Nanobody binding to a clostridial phage gp6-like head-tail connector protein

The surface this nanobody covers on the phage gp6-like head-tail connector protein from Clostridia is made of helical faces and the loops beside them. Leucine, methionine and isoleucine side chains line the helices, acidic residues dot the edges, and one loop presents a run of polar groups.

Target sequence: MLITLEEAKEYLKVEYEDEDTLIQTLIDSSEMLCRDIIRRDILPEDAAVKTAVLYAVGVMFENRGTNEETEKMIPTLKNILSSNREEVF

Starting nanobody: EVQLVESGGGLVQPGGSLRLSCAASGRTSYLQAMAWFRQAPGQEREFVAGINLSDGSTLYADSVRGRFTNSRDNSKNTLYLQMNSLRAEDTAVYYCAAAFFGSRDPDDLGKFANYWGQGTLVTVSS

Folding the sequences together gives this model.
């Protein structure tokens, strides 16, 4: 796990515990997305990868019921992570 | 913590109709998309229909366009798939999926959907 609950809560500026289960679900989903995009089982400790995971958590958490930003999420992740993507021969 | 429960599957003759339901419970307010996928024996799971939960817009696989309709009830916790003019090749287990993100790419929905139901069997046979 690359991003802790505490790091995500700092990023989201959430000081309460009521959303902890949701935020953890979003972290898990975001890390899975990033692993698939870069084609690695383990996320590298790289600033771009941490930024991508937090971006996805933020988009899904802050766009409660709004569609536009979440539709851009996966394309945006692919762009951010392009330099970390493992080549397959 | 979202649960999806499909229902409405069964045996139907070619040309017939069925209506599938997917009831969502739990933390549903963060859902952005729901979709139907199906898997026939020996086949890969394939996209059937998706709906944007914010504006109600729909996307359909070419194989079902004009025959299947996605809709939601007023509570927005239940997704329906109205299946008309059913054919033998529609025989499959139908799965409901839900995501915290929107997508216009069925492959991304299928890969990254946050929640899946257990499926409901639809058999189209004479």
């Amino acid at each position: 796990m690359l991003i802790t609950l505490e790091e995500a809560k700092e990023y989201l500026k959430v000081e309460y515990e009521d959303e902890d289960t949701l935020i953890q679900t979003l972290i898990d989903s975001s890390e899975m997305l990033c692993r698939d995009i870069i084609r690695r089982d383990i996320l590298p400790e790289d600033a771009a990868v941490k930024t991508a995971v937090l971006y996805a958590v933020g988009v899904m958490f802050e766009n409660r019921g709004t569609n536009e930003e979440t539709e851009k999420m996966i394309p945006t992740l692919k762009n951010i992570l392009s330099s970390n993507r493992e080549e397959v021969f | 913590e979202v649960q999806l429960v499909e229902s409405g599957g069964g045996l139907v003759q070619p040309g017939g109709s069925l209506r599938l339901s997917c009831a969502a419970s739990g933390r549903t307010s963060y859902l952005q998309a729901m979709a139907w996928f199906r898997q026939a024996p020996g086949q890969e799971r394939e996209f059937v229909a998706g709906i944007n939960l914010s504006d109600g817009s729909t996307l359909y696989a070419d194989s079902v366009r004009g025959r299947f309709t996605n809709s939601r009830d007023n509570s927005k916790n239940t997704l329906y798939l109205q299946m008309n003019s059913l054919r033998a090749e529609d025989t499959a287990v139908y799965y409901c999926a839900a995501a915290f993100f929107g997508s216009r790419d069925p492959d991304d929905l299928g890969k990254f959907a946050n929640y899946w139901g257990q499926g409901t069997l639809v058999t189209v046979s004479s």

Numbering runs sequentially along each chain rather than following an antibody scheme. All structures and outcomes here come from computation, not from experiment. Each trial alters the baseline, the best design so far, and is compared with it. Every change is in the binder.

Trial 1 combines Q32G, F100H and R104E. In the starting design, Q32 of CDR1 hydrogen-bonds to the backbone of target N63 and N67. In CDR3, F100 rests against target L22, L26 and M60, and R104 forms a salt bridge with target E71. The combination is predicted to be severely damaging, and no reliable binding mode emerges. Each change is a plausible cause: glycine has no side chain to bond with, histidine brings polarity to a greasy patch, and glutamate faces a like charge.

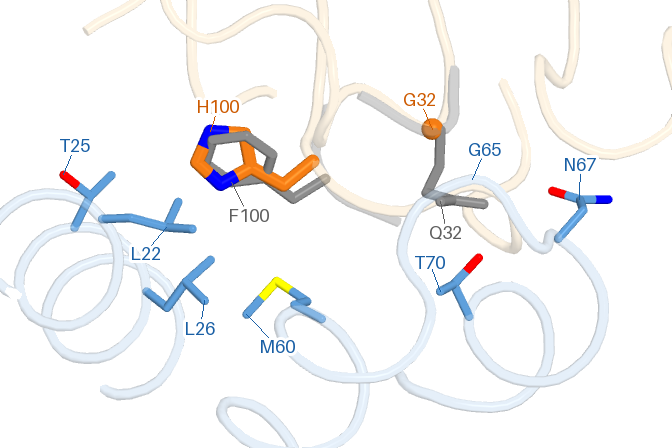
Binder F100H and Q32G laid onto the baseline pose near target L22, L26, M60 and N67, with old side chains gray, new ones orange and target residues blue. In every panel, a dashed line is a polar contact in that particular model; the text counts only contacts that most of the models share.

Trial 2 makes Y30K, S54R and G102N, one in each CDR. Y30 touches target L22 and F61 and hydrogen-bonds to R64, S54 lies against target N67, and the backbone of G102 bonds to target T70. The result is computed to be favorable, and all three changes enter the baseline. K30 lies along target L22, L26 and F61 and bonds to the F61 backbone, while R54 bonds to target N67 and the G65 backbone. N102 only grazes the target, and binder K111 loses its salt bridge to target D36. Long, flexible donors probably suit the exposed backbone carbonyls here, though the credit cannot be divided.

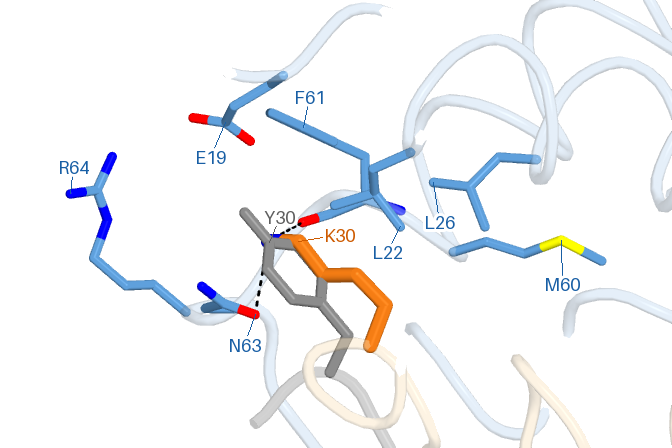
Binder Y30K among target L22, L26, F61 and R64.

Trial 3 changes neighboring CDR3 aromatics with F100N and F101Y. F100 now covers target T25, L26, S29 and M60, and F101 meets target M73 and I74. This pair is predicted to destabilize the complex greatly, leaving its geometry uncertain. Both changes put polar groups against largely nonpolar surface, where shedding their water would probably go unrewarded.

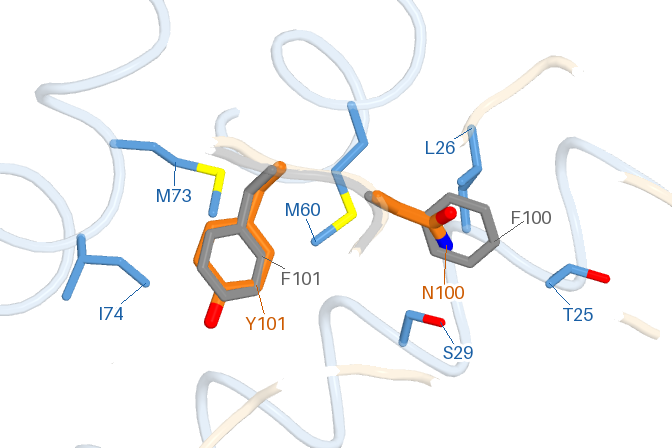
Binder F100N and F101Y laid onto the baseline pose, with target L26, M60, M73 and I74.

In trial 4 the changes are N102D and F112G. N102 brushes target T70 and E71, whereas F112, also in CDR3, nestles against target L33, D36, I37 and I74. The outcome is computed to be highly unfavorable, with no dependable pose. Removing the ring would uncover a hydrophobic patch, and the new aspartate may also be repelled by target E71.

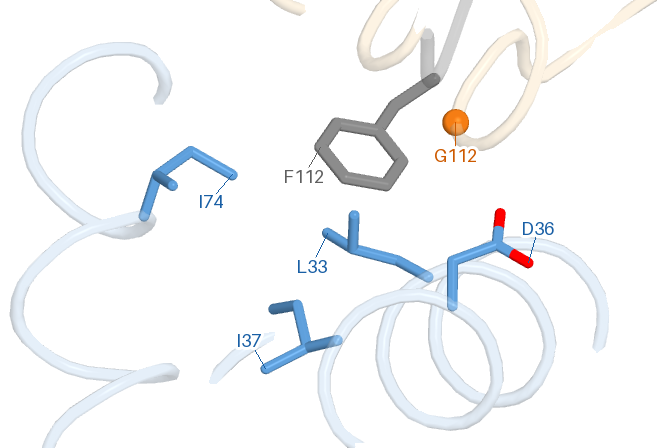
Binder F112G beside target L33, D36, I37 and I74.

Trial 5 pairs R54E with F100H. R54 bonds to target G65 and N67, and F100 occupies the patch around target L26 and M60. Heavy damage is predicted, and the nanobody cannot be placed with confidence. Glutamate cannot donate a hydrogen bond to a backbone carbonyl, and histidine keeps a ring but is much less hydrophobic, so either could be responsible.

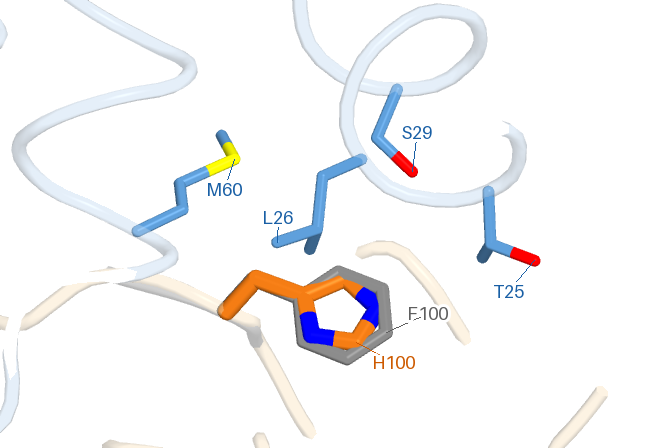
Binder F100H laid onto the baseline pose over target T25, L26, S29 and M60.

Trial 6 tests Q32G with R54S. Q32 at this stage bonds to the backbone of target V59, and R54 to target G65 and N67. The pair is computed to be unfavorable. Neither new residue keeps a consistent hold on the target, and binder F112 loses touch with target I37. The short replacements presumably cannot span the gap. Since a pose survives here, Q32G alone seems an unlikely explanation for the collapse in trial 1.

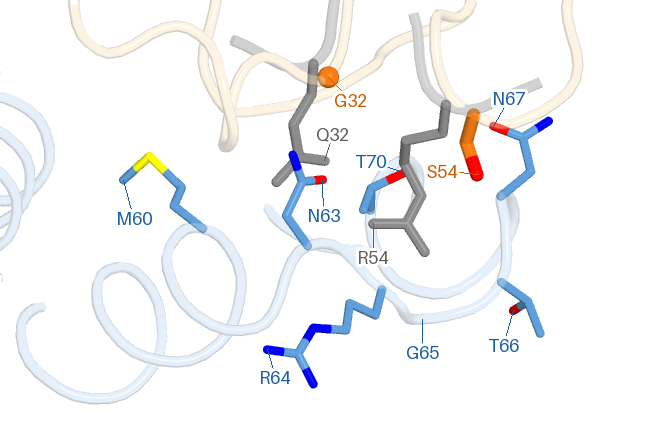
Binder R54S and Q32G near target N63, G65, N67 and T70.

Trial 7 introduces R27H and F100T. R27, in CDR1, leans on target T21 at the rim, while F100 sits over target L26 and M60. Together they are predicted to destabilize the complex severely, and no trustworthy arrangement remains. Threonine is probably too small to cover what phenylalanine covers, although the histidine may contribute.

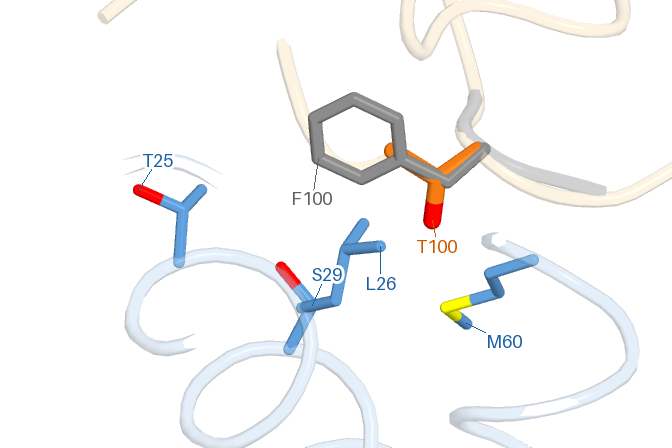
Binder F100T laid onto the baseline pose, facing target T25, L26, S29 and M60.

Trial 8 uses F100T alongside K30L. K30 runs past target L22 and L26 to bond with the F61 backbone, adjoining the patch under F100. The prediction is again strongly unfavorable, without a credible pose. Leucine keeps nonpolar bulk but lacks lysine's donor. Still, F100 replacement has now accompanied a collapse with varied partners, which points to that ring as an anchor.

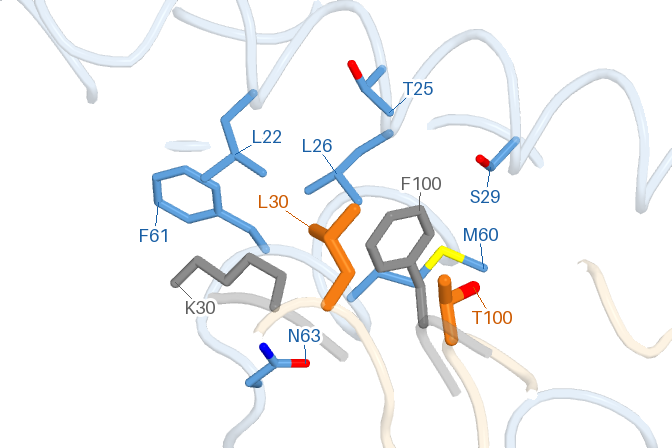
Binder K30L and F100T with target L22, L26, M60 and F61.

Trial 9 brings together R54S and F101W. R54 engages target G65 and N67, and F101 contacts target M73 and I74. These changes are predicted to destabilize the complex. W101 keeps the same partners and S54 still bonds to target N67, but the bond to the G65 backbone disappears, as does the one from binder Q32 to target V59. The lost reach at position 54 is the likelier cause, as it fits trial 6 too, but tryptophan is not cleared.

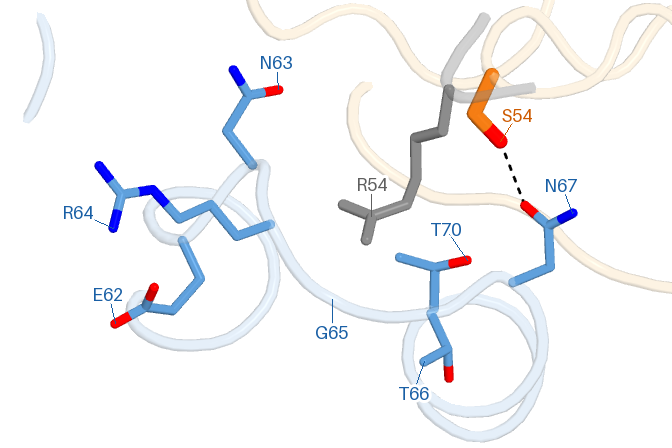
Binder R54S beside the target stretch from E62 to N67.

Trial 10 makes K30R and N52S. K30 touches target L22, L26 and F61, and N52, in CDR2, only skims target N67 and E71. This combination is predicted to be advantageous and becomes the baseline. R30 keeps the bond to the target F61 backbone, touches L22 and N63, and adds a salt bridge to E19. S52 bonds to target N67, a contact that binder R54 gives up, and binder Q32 and the N102 backbone gain bonds to target T70. Arginine's branched tip can apparently serve a carbonyl and a carboxylate at once, while the smaller serine may let the neighboring loops settle.

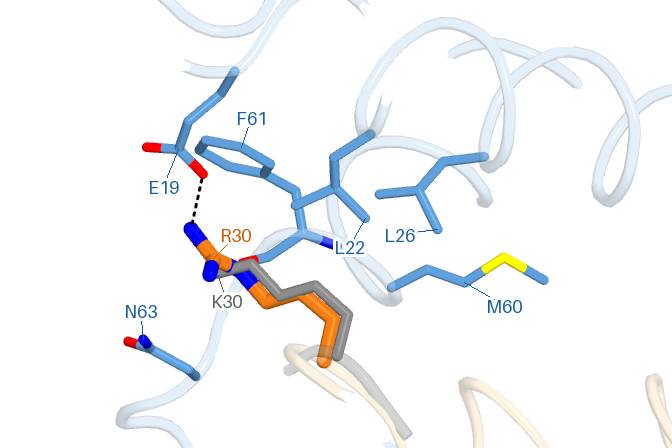
Binder K30R with target E19, L22, F61 and N63.

Trial 11 consists of S29G, Q32S and S57M. Binder S29 and S57 lightly touch target L22 and N67 respectively, while Q32 bonds to target T70 and the V59 backbone. The set is computed to be unfavorable. G29 just reaches target N63, S32 merely brushes T70, and M57 finds no lasting partner. Binder R27 gains a bond to the target D18 backbone, but the loss of glutamine's hydrogen bonds probably outweighs it.

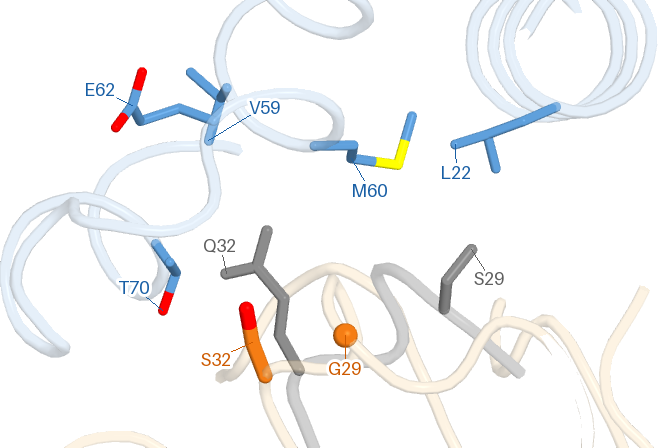
Binder Q32S and S29G near target L22, V59 and T70.

Trial 12 applies S29R, R54Y and N102D. Binder S29 is in slight contact with target L22, R54 now bonds to the backbone of target E62, G65 and T66, and N102 bonds through its backbone to target T70 while lying against E71. A large destabilization is predicted, with the pose unresolved. Tyrosine could hardly reproduce arginine's spread of bonds, and aspartate again puts negative charge next to target E71.

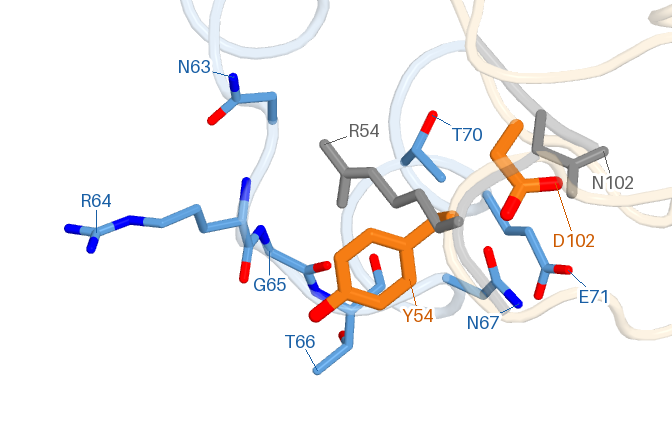
Binder R54Y and N102D laid onto the baseline pose, with target G65, T66, T70 and E71.

Trial 13 couples R30I with S52H. R30 links target E19 to the F61 backbone, and S52 bonds to target N67. The variant is computed to be very unfavorable, although it retains a pose. I30 touches only target L22, H52 bonds to target E71 instead of N67, and binder Q32 and N102 both lose their bonds to target T70. Nonpolar contact at position 30 seems a poor substitute for the polar links, and the bulkier histidine may disturb its neighbors.

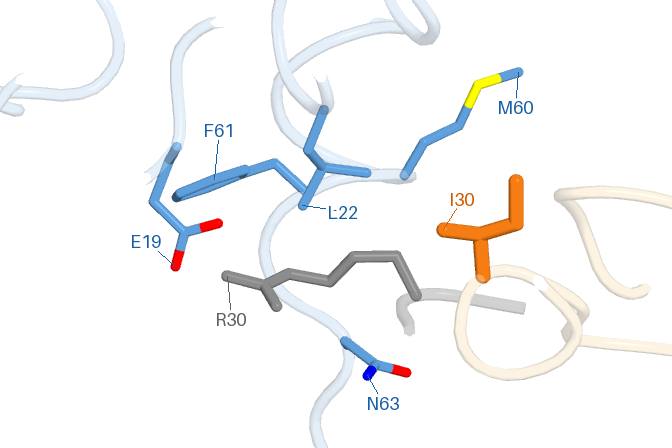
Binder R30I among target E19, L22, F61 and N63.

In trial 14, R27S, D55N and R104S are made together. R27 touches target T21, D55 in CDR2 touches target N67, and R104 lies against target E71. They are predicted to be highly damaging, and no convincing complex forms. Losing positive charge near the acidic E71 may matter, but these modest contacts do not explain so large an effect.

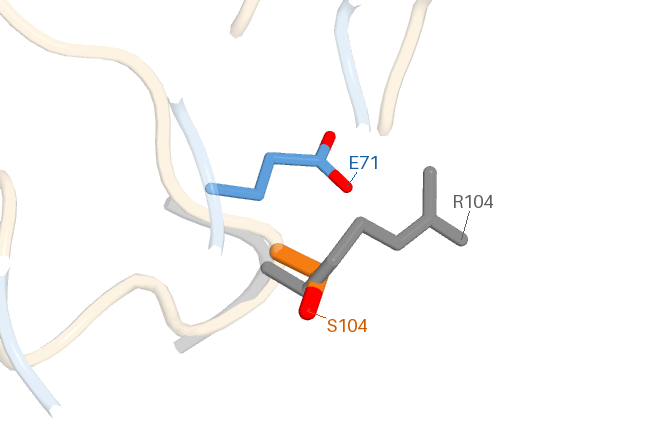
Binder R104S laid onto the baseline pose next to target E71.

Trial 15 joins F101Y to N102I. F101 rests on target M73 and I74, and N102 sits against target T70 and E71. The computed effect is strongly unfavorable, and the binding mode is undefined. Tyrosine's hydroxyl may be hard to bury where tryptophan at least kept its contacts, or the branched isoleucine may strain the backbone that bonds to target T70.

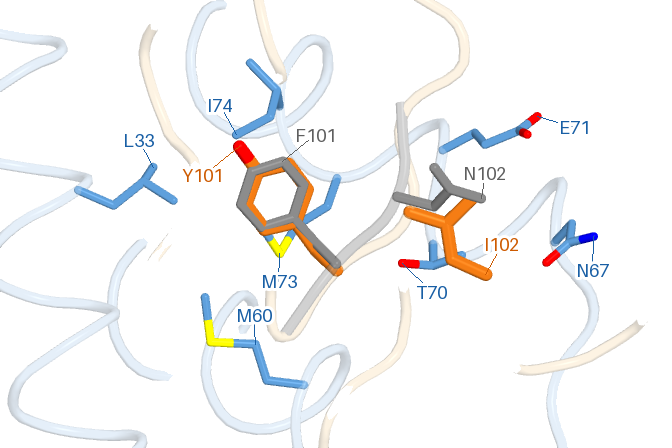
Binder F101Y and N102I laid onto the baseline pose, with target T70, E71, M73 and I74.

Trial 16 makes R104K and F112H. R104 contacts target E71, and F112 covers target L33, D36 and I74. Conservative as they look, the changes are predicted to destabilize the complex badly, with no secure placement. Lysine preserves the charge, so suspicion falls on the polar ring at position 112, though arginine's particular shape may also count.

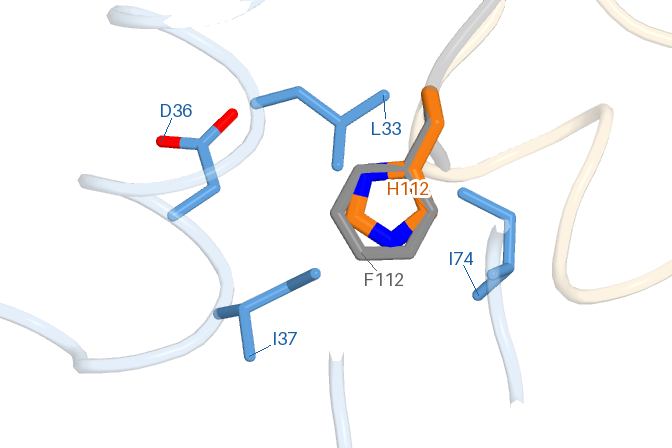
Binder F112H laid onto the baseline pose by target L33, D36, I37 and I74.

Trial 17 combines R30L, S57V and R104V. R30 holds target E19 and F61, S57 grazes target N67, and R104 meets target E71. Severe damage is predicted, and the model settles on no pose. Both arginines face glutamates, and aliphatic replacements would forfeit that charge complementarity.

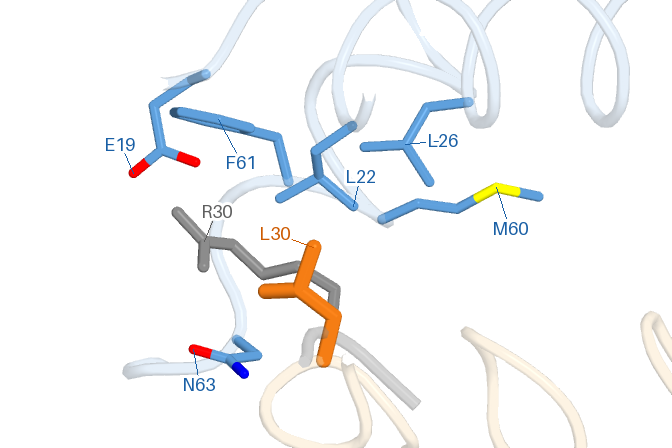
Binder R30L with target E19, L22, L26 and F61.

Trial 18 tests S29M, D108Q and Y115K. Binder S29 and Y115 make glancing contact with target L22 and T25 respectively, and D108, in CDR3, touches target I74. The result is computed to be deeply unfavorable, with no reliable structure. Such light contacts do not account for it, and a change in the shape of the binder's own loops is one possibility.

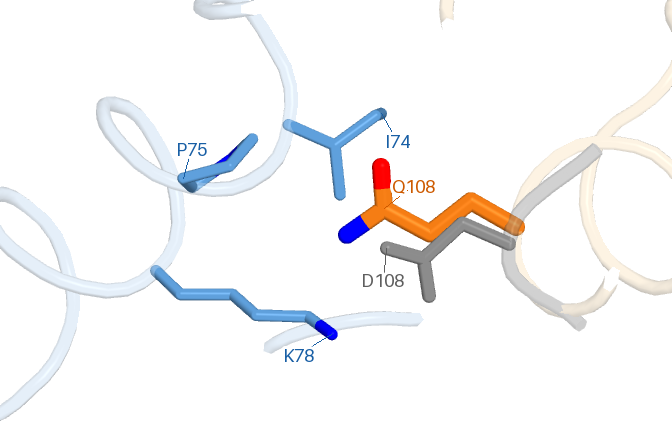
Binder D108Q laid onto the baseline pose near target I74, P75 and K78.

Trial 19 pairs R27L with D108Y. R27 lies against target T21, and D108 against target I74. The pair is predicted to stabilize the complex, and both changes are kept. L27 has no persistent target contact, while Y108 spreads over target I74 and K78. Binder F101 and F112 both leave I74, and F101 picks up target M60. An aromatic ring probably suits isoleucine and the lysine's aliphatic stem better than a carboxylate does, though its effect is not separated from that of L27.

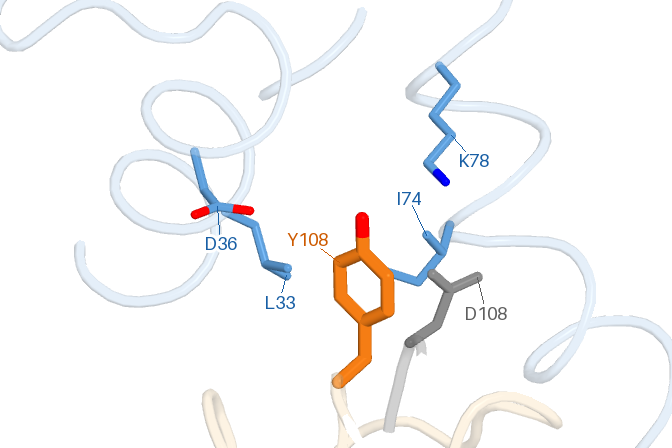
Binder D108Y with target L33, D36, I74 and K78.

The design from trial 19 is the best overall, carrying R27L, Y30R, N52S, S54R, G102N and D108Y. It is computed to be far more favorable than the start, with moderate confidence in the modelled interface.

Final nanobody: EVQLVESGGGLVQPGGSLRLSCAASGLTSRLQAMAWFRQAPGQEREFVAGISLRDGSTLYADSVRGRFTNSRDNSKNTLYLQMNSLRAEDTAVYYCAAAFFNSRDPDYLGKFANYWGQGTLVTVSS

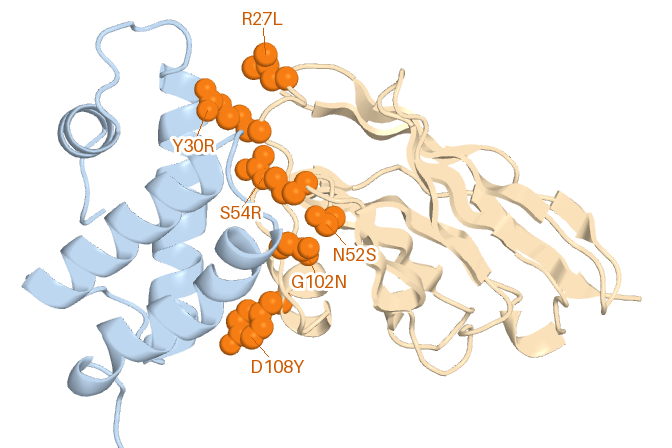
The final complex, with the target pale blue, the binder pale orange and side chains that differ from the start as orange spheres.

The predictions favor a binder that covers the target's helices with aromatic rings, although no position was tested alone. Binder F100 covers target L22, L26 and M60, F101 covers M60 and M73, F112 covers M32, L33 and D36, and Y108 covers I74 and K78. Around these, the predictions favor long hydrogen-bond donors: binder R30 for target E19 and the F61 backbone, R54 for the backbone of target E62 and G65, and Q32 for target V59 and T70. Small polar residues, binder S52 and N102, suit target N67 and T70, while binder R104 and K111 pair with target E71 and D36. The changes to avoid, by these predictions, are smaller or more polar replacements for the three phenylalanines, aliphatic residues at binder position 30, shortened side chains at 32 or 54, and acidic residues at 54, 102 or 104.